Engineer: The target is a Fido domain-containing protein: MPEGLTLAEVLELHDRQIARYGGSSGLREPGLLESALAQPTQELFGQARYPSVPAQAAAYLYFISRAHAFVDANKRTALNCALVWLALHGLRLTLTPDEVFDLTLQVAQGHFSLGEVIERFEGAT

The starting nanobody is: QVQLQESGGGLVQAGGSLRLSCAASGSSIINSPVGWYRQAPGKQREFVAISLPSSTYYAGSVKGRFTISRDNAKNTVYLQMNSLEPEDTAVYYCNVIKGRAQYWGQGTQVTVSA

Folding the sequences together gives this model.
């Protein structure tokens, strides 16, 4: 099992979003993306900062969408990363596509704390 | 929307091989993340393999014996299972991540006899 999604994997997932649904390619802030990808599997003081897989998936959604490091497709890339992380661990998100889209939009707009996103993911897996 | 149908399961003797297929309809799964999972009676569903656009991962228990692959022309994903053991007995499911959702098939039964 991977210790986290790699930068190369996330960039390819983003390229697929642009190729399939349009938008301008480009990574404006590589450092912000790298920082966002380091968070979900981070350990602090020898302990996992986000100890459950659903919490780590929520962190991918939260930090990637909030970082806004790409020119376009930040929200969709953030969601895809979260879903891939759940799938790597055999977990299904039970939210409907519309519910997950609305949640992703609200997260990107700053309307939920990370803790609230974690609760929603933990309650829907 | 994507509909997934697994096939290729059956009864096989230990040491044998099977190839599972996951045919997708309704939308293309070219370059979508696709995976295989299994659930044995009385156990939780477990990860088997996943193919991302640039990476492939296997569960430790199947690495070296199972291979995930794709046929883009047929919109189909495969799991080649070699050196099968009785512990591989399970219902096998495929999964695709596309757009906002995960899509799951109904599963195909694999039974490995001693």
């Amino acid at each position: 099992m991977p210790e986290g999604l790699t930068l190369a994997e996330v960039l390819e997932l983003h390229d697929r979003q642009i190729a399939r649904y349009g938008g301008s390619s480009g990574l404006r802030e590589p450092g912000l993306l790298e920082s966002a990808l380091a968070q979900p599997t981070q350990e602090l003081f020898g302990q996992a900062r986000y100890p459950s897989v659903p919490a780590q998936a929520a962190a991918y959604l939260y930090f990637i969408s909030r970082a806004h490091a790409f020119v376009d497709a930040n929200k969709r890339t953030a969601l895809n990363c979260a879903l891939v992380w759940l799938a790597l661990h055999g977990l299904r998100l039970t939210l409907t596509p519309d519910e997950v889209f609305d949640l992703t939009l609200q997260v990107a707009q700053g309307h939920f704390s990370l803790g609230e996103v974690i609760e929603r993911f933990e309650g829907a897996t | 929307q994507v509909q997934l149908q697994e096939s290729g399961g059956g009864l096989v003797q230990a040491g044998g091989s099977l190839r599972l297929s996951c045919a997708a309809s309704g939308s293309s799964i070219i370059n979508s993340p696709v995976g295989w999972y299994r659930q044995a009676p009385g156990k939780q569903r477990e990860f088997v393999a996943i193919s991302l656009p640039s990476s492939t991962y296997y569960a430790g228990s199947v690495k070296g014996r199972f291979t995930i692959s794709r046929d883009n022309a047929k919109n189909t994903v495969y799991l080649q299972m070699n050196s099968l053991e009785p512990e591989d007995t399970a219902v096998y499911y495929c999964n695709v991540i596309k757009g906002r959702a995960q899509y799951w098939g109904q599963g195909t039964q694999v039974t490995v006899s001693a």

How does it sit?

Analyst: All structures and binding outcomes here are computed, not measured. Numbering runs sequentially along each chain. The binder's CDR1 lies by target R16 and R20, CDR2 covers E9, E12 and L13, and CDR3 reaches L83 and V84. Framework residues meet target A87 and L88.

Engineer: The first round swaps binder N31, which rests on target R16, for tyrosine. Is N31Y better, worse or a tie?

Analyst: Far worse, by prediction. The binder shifts pose, and Y31 finds no steady contact. Perhaps the ring cannot settle with these neighbors.

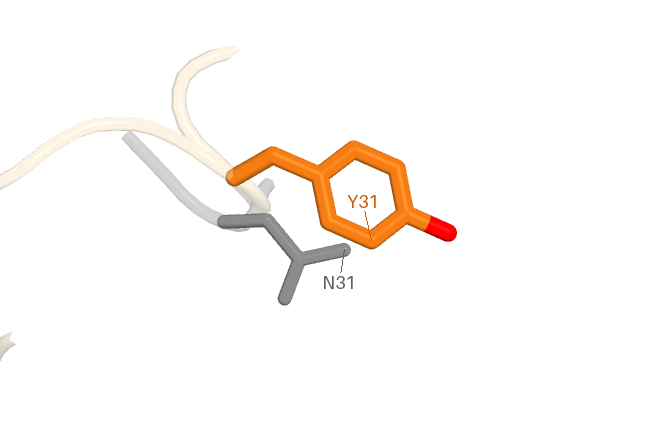
N31Y, with the old binder laid onto the new pose: old side chain gray, new orange, and no target residue (otherwise blue) close enough to draw. Throughout, dashed lines are the polar contacts of just the one model drawn; only those that persist from model to model count as bonds in the text.

Engineer: Now N31Y comes with L52I and P53F. Binder L52 touches target E9 and V84, and P53 touches L13. Is this a poorer binder than the start?

Analyst: No, it is predicted to be better, and all three swaps carry forward. Y31 meets target R16, A19 and R20; I52 meets L13 and V84; F53 covers E12, L13 and R16. CDR1 also gains hydrogen bonds. The new CDR2 packing may help seat the tyrosine, but no single swap can take credit.

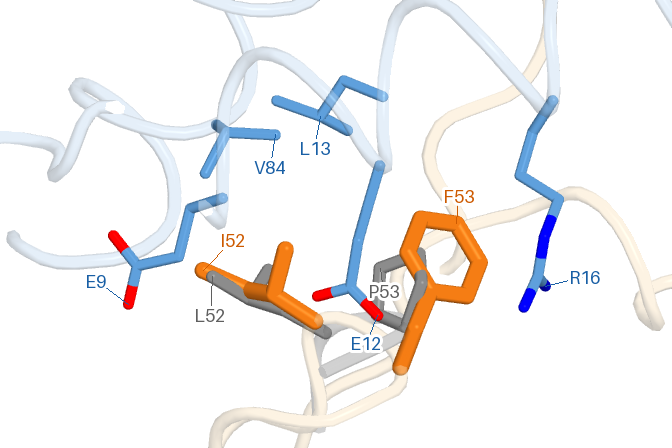
L52I and P53F beside target E9, E12, L13, R16 and V84.

Engineer: Binder I97 sits against target L83 and V84. How does I97L stack up against the best design so far?

Analyst: Far behind in predicted binding, with no reliable pose. This hydrophobic patch may prefer isoleucine's branching near the backbone.

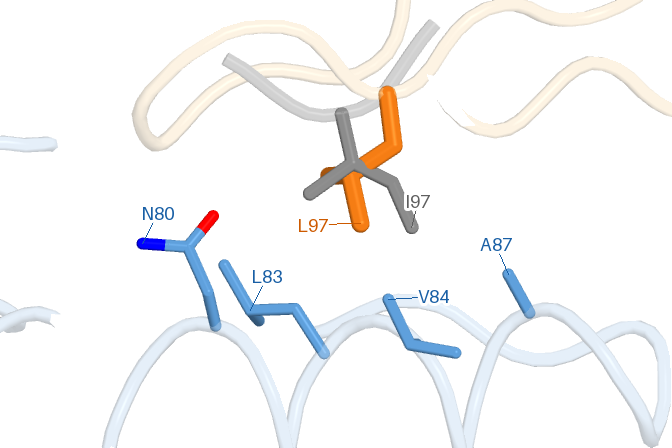
I97L beside target N80, L83, V84 and A87.

Engineer: Binder F53 covers target E12, L13 and R16. How would you tag F53D?

Analyst: Far worse, as modelled, and its placement is uncertain. Aspartate probably sacrifices the ring's packing while repelling target E12.

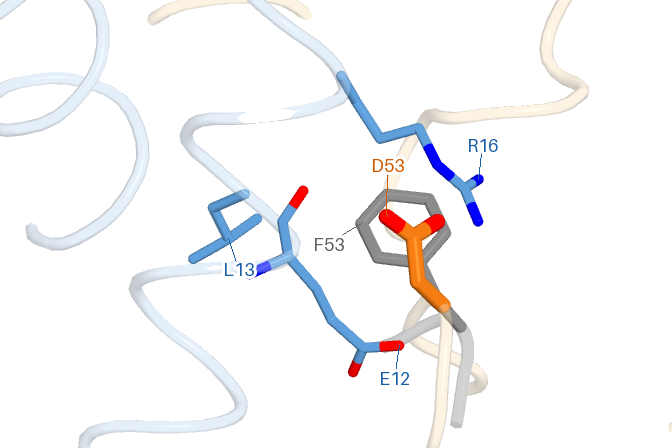
F53D laid onto the earlier pose, with target E12, L13 and R16.

Engineer: Binder R100 touches target L79, P97, V100 and F101 and forms a salt bridge with D98. Does R100D weaken binding?

Analyst: No, predicted binding improves, and the swap is kept. D100 only grazes target L79, L83, P97 and V100, so the contacts don't explain the gain.

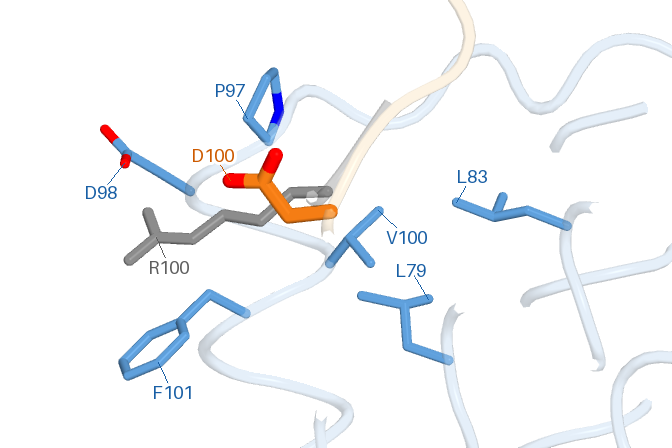
R100D among target L79, L83, P97, D98, V100 and F101.

Engineer: Binder Y31 now rests on target A19 and R20. Where does Y31R land?

Analyst: Far behind, the prediction says, without a dependable pose. A positive charge likely sits badly beside target R16 and R20.

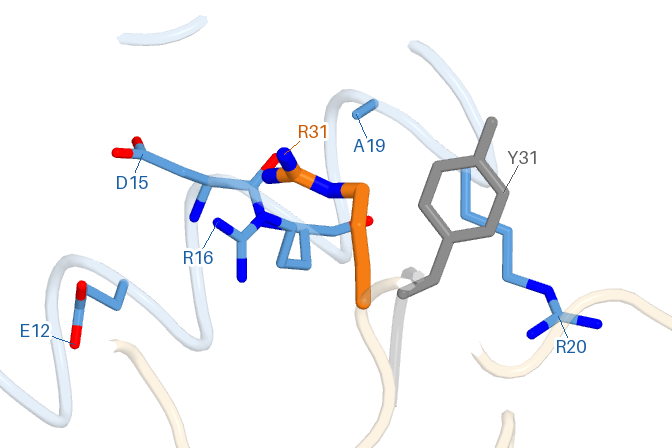
Y31R laid onto the earlier pose, near target R16, A19 and R20.

Engineer: Binder S32 just brushes target R20. Is S32E better, worse or tied?

Analyst: Predicted far worse. E32 forms a salt bridge with R20, but binder Y31 leaves target A19 and R20 for R16. That displacement may cost more than the bridge provides.

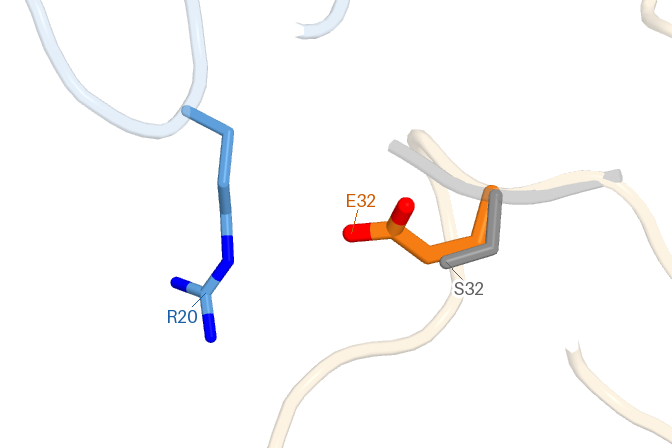
S32E beside target R20.

Engineer: Back to binder I97, against target L83 and V84. Is I97M a poorer binder?

Analyst: Yes, far poorer by prediction, with no trustworthy placement. As with leucine, being hydrophobic seems insufficient without isoleucine's shape.

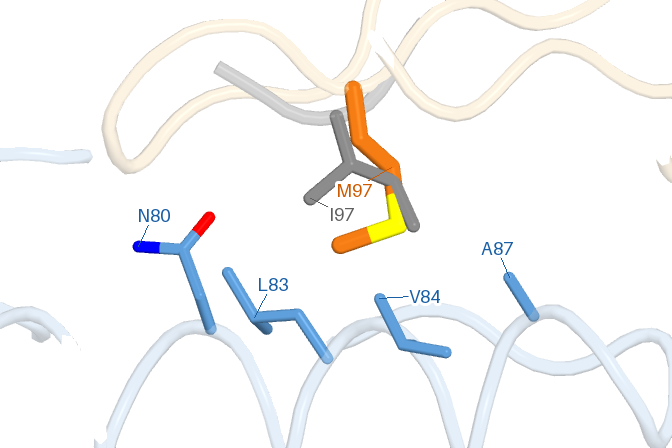
I97M beside target N80, L83, V84 and A87.

Engineer: Y31T removes the binder's ring from target A19 and R20. How does it compare?

Analyst: It is computed to fall far behind. T31 touches target R16 instead, and binder P33 and I52 lose target L13. Despite new contacts elsewhere, threonine seems too short to replace the ring.

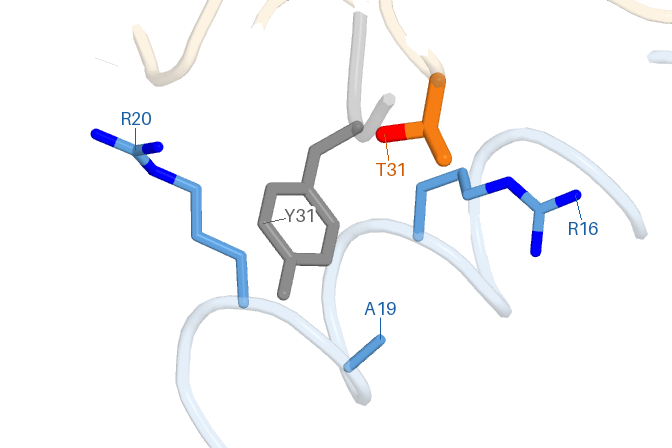
Y31T with target R16, A19 and R20.

Engineer: This round combines I52L, F53R and Y57N. Binder I52 touches target L13 and V84; F53 covers E12, L13 and R16; Y57 meets P2 and L88 and hydrogen-bonds to E9. Your verdict?

Analyst: Far worse in the prediction, and no pose is convincing. Losing two aromatic rings may strip away packing, though the swaps' effects cannot be separated.

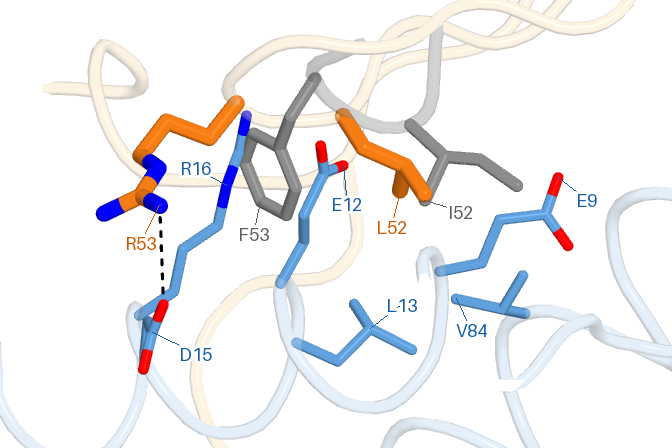
F53R and I52L near target E9, E12, L13, R16 and V84.

Engineer: Binder K98 lies against target R20, also positive. Is K98E poorer?

Analyst: No, it is expected to bind better and joins the best design so far. E98 forms a salt bridge with target R20 and a hydrogen bond to Y21. Turning repulsion into attraction probably outweighs binder S27's lost hydrogen bond to R20.

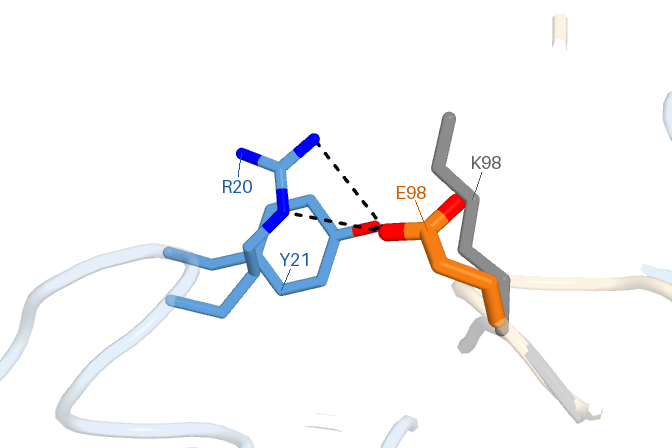
K98E with target R20 and Y21.

Engineer: Binder Q102 hydrogen-bonds to the backbone of target L91 and L93 and touches R92. How does Q102R fare?

Analyst: Far behind, as modelled, with its position unresolved. Arginine likely disrupts those bonds and repels target R92.

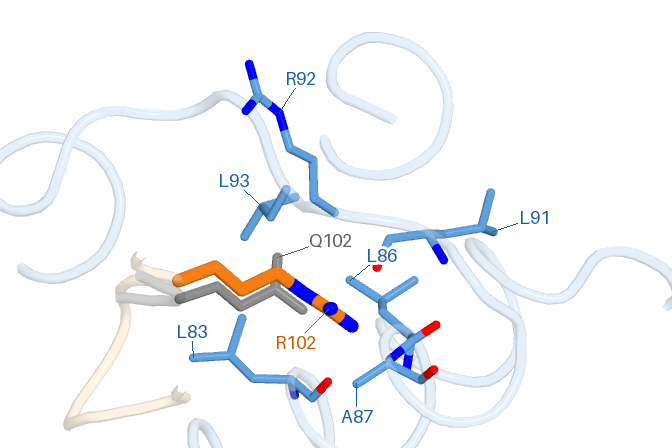
Q102R laid onto the earlier pose, near target L91, R92 and L93.

Engineer: Take F53H, Y57L and E98M together. Binder F53 covers target E12, L13 and R16; Y57 meets P2, E9 and L88; E98 pairs with R20 and Y21. Better, worse or a tie?

Analyst: Predicted worse. H53 touches target R16 and makes a backbone hydrogen bond with E12, but loses L13. L57 loses target P2 and the E9 hydrogen bond, and M98 merely rests on R20. Any of these losses could contribute.

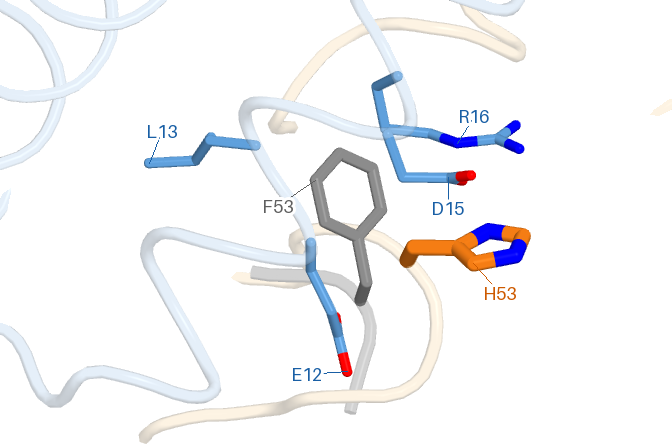
F53H beside target E12, L13, D15 and R16.

Engineer: Next come F53P, S54Y and N95G. Binder F53 covers that same patch, S54 hydrogen-bonds to target E12, and N95 skims A87. Is binding poorer?

Analyst: Yes, predicted binding drops sharply. P53 and Y54 touch only target E12, and G95 has no lasting partner. Lost ring packing is a plausible cause, though not an isolated one.

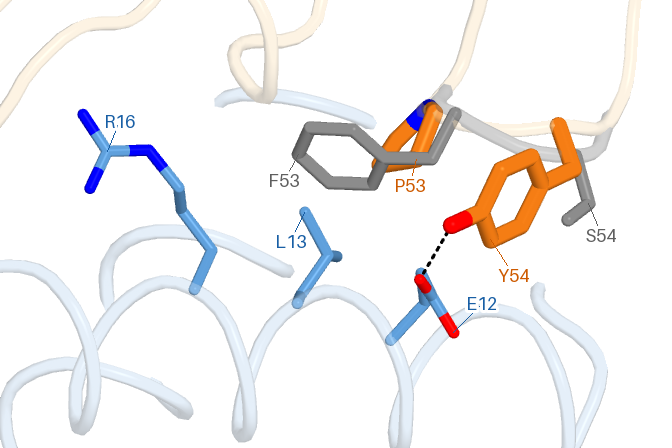
F53P and S54Y with target E12, L13 and R16.

Engineer: S54N alone replaces the binder serine bonded to target E12. How does it stack up?

Analyst: Roughly level by prediction, so serine stays. N54 hardly reaches E12, suggesting those hydrogen bonds add little.

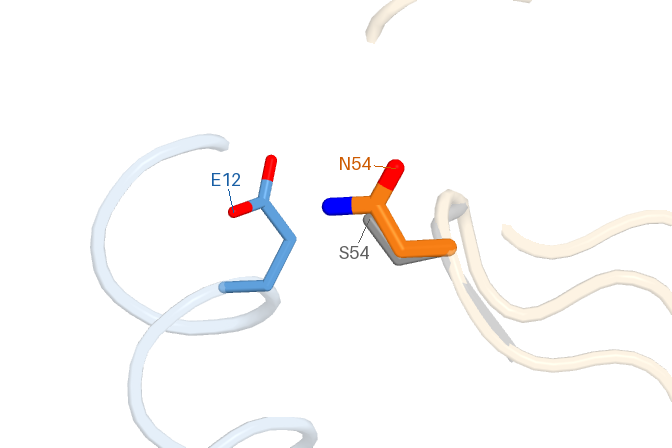
S54N beside target E12.

Engineer: Consider Y31N, S54G and I97L. Binder Y31 rests on target A19 and R20, S54 bonds to E12, and I97 meets L83 and V84. Which tag?

Analyst: Far worse, as computed. N31 touches target R16, G54 has no steady partner, and L97 retains L83 and V84. I97L already hurts alone, and losing the tyrosine may add to that.

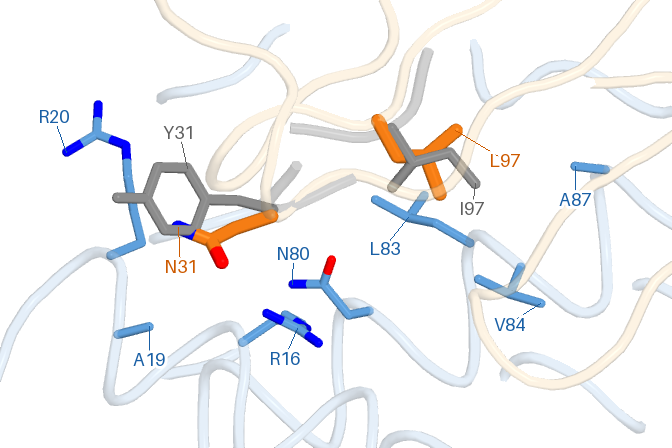
I97L and Y31N near target R16, A19, R20, L83 and V84.

Engineer: Binder I50 touches target L88. Is I50M a poorer binder?

Analyst: No, it is predicted to be about equivalent, and isoleucine stays. M50 reaches target V84 and A87 as well as L88, apparently without net benefit.

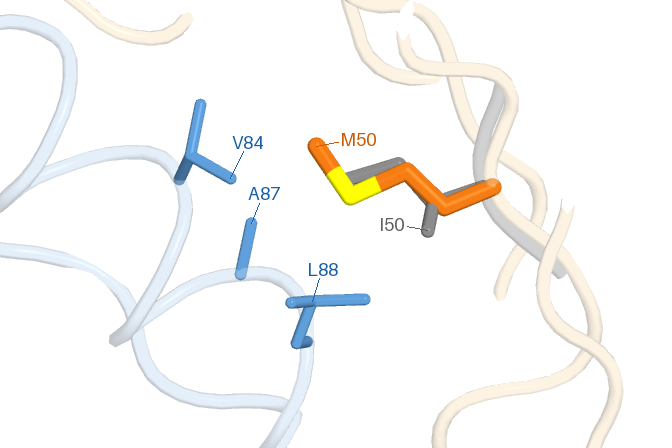
I50M with target V84, A87 and L88.

Engineer: Which design comes out best overall?

Analyst: The one carrying N31Y, L52I, P53F, K98E and R100D. It has a confidently modelled interface and is predicted to bind far better than the start: QVQLQESGGGLVQAGGSLRLSCAASGSSIIYSPVGWYRQAPGKQREFVAISIFSSTYYAGSVKGRFTISRDNAKNTVYLQMNSLEPEDTAVYYCNVIEGDAQYWGQGTQVTVSA

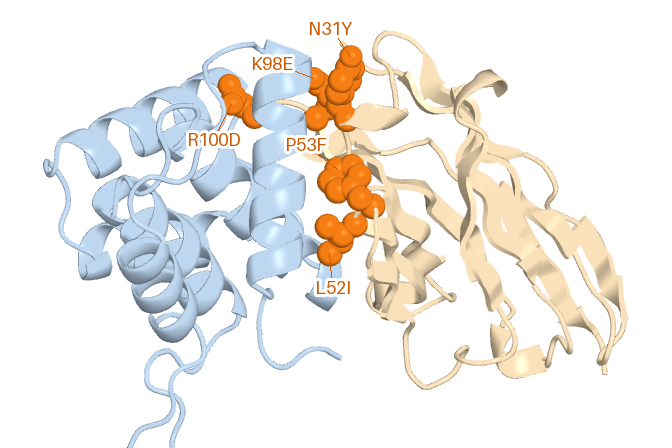
The final complex, target pale blue and binder pale orange, with side chains changed from the start as orange spheres.

Engineer: What does this target want from a binder?

Analyst: The predictions favor aromatic rings along the target helix from E9 to R20: binder F53 over L13, Y57 by E9, and Y31 on A19 and R20. Y31 pays off alongside I52 and F53, but not alone. They also favor isoleucine at binder 97 against target L83 and V84, glutamate at 98 facing R20, and glutamine at 102 for backbone hydrogen bonds. Aspartate is favored over arginine at binder 100, for unclear reasons, while 50 and 54 tolerate modest changes.

They disfavor arginine at binder 31 or 102, near the target's own arginines, as well as losing the rings at 31 and 53, reshaping I97, or adding a salt bridge that displaces existing packing.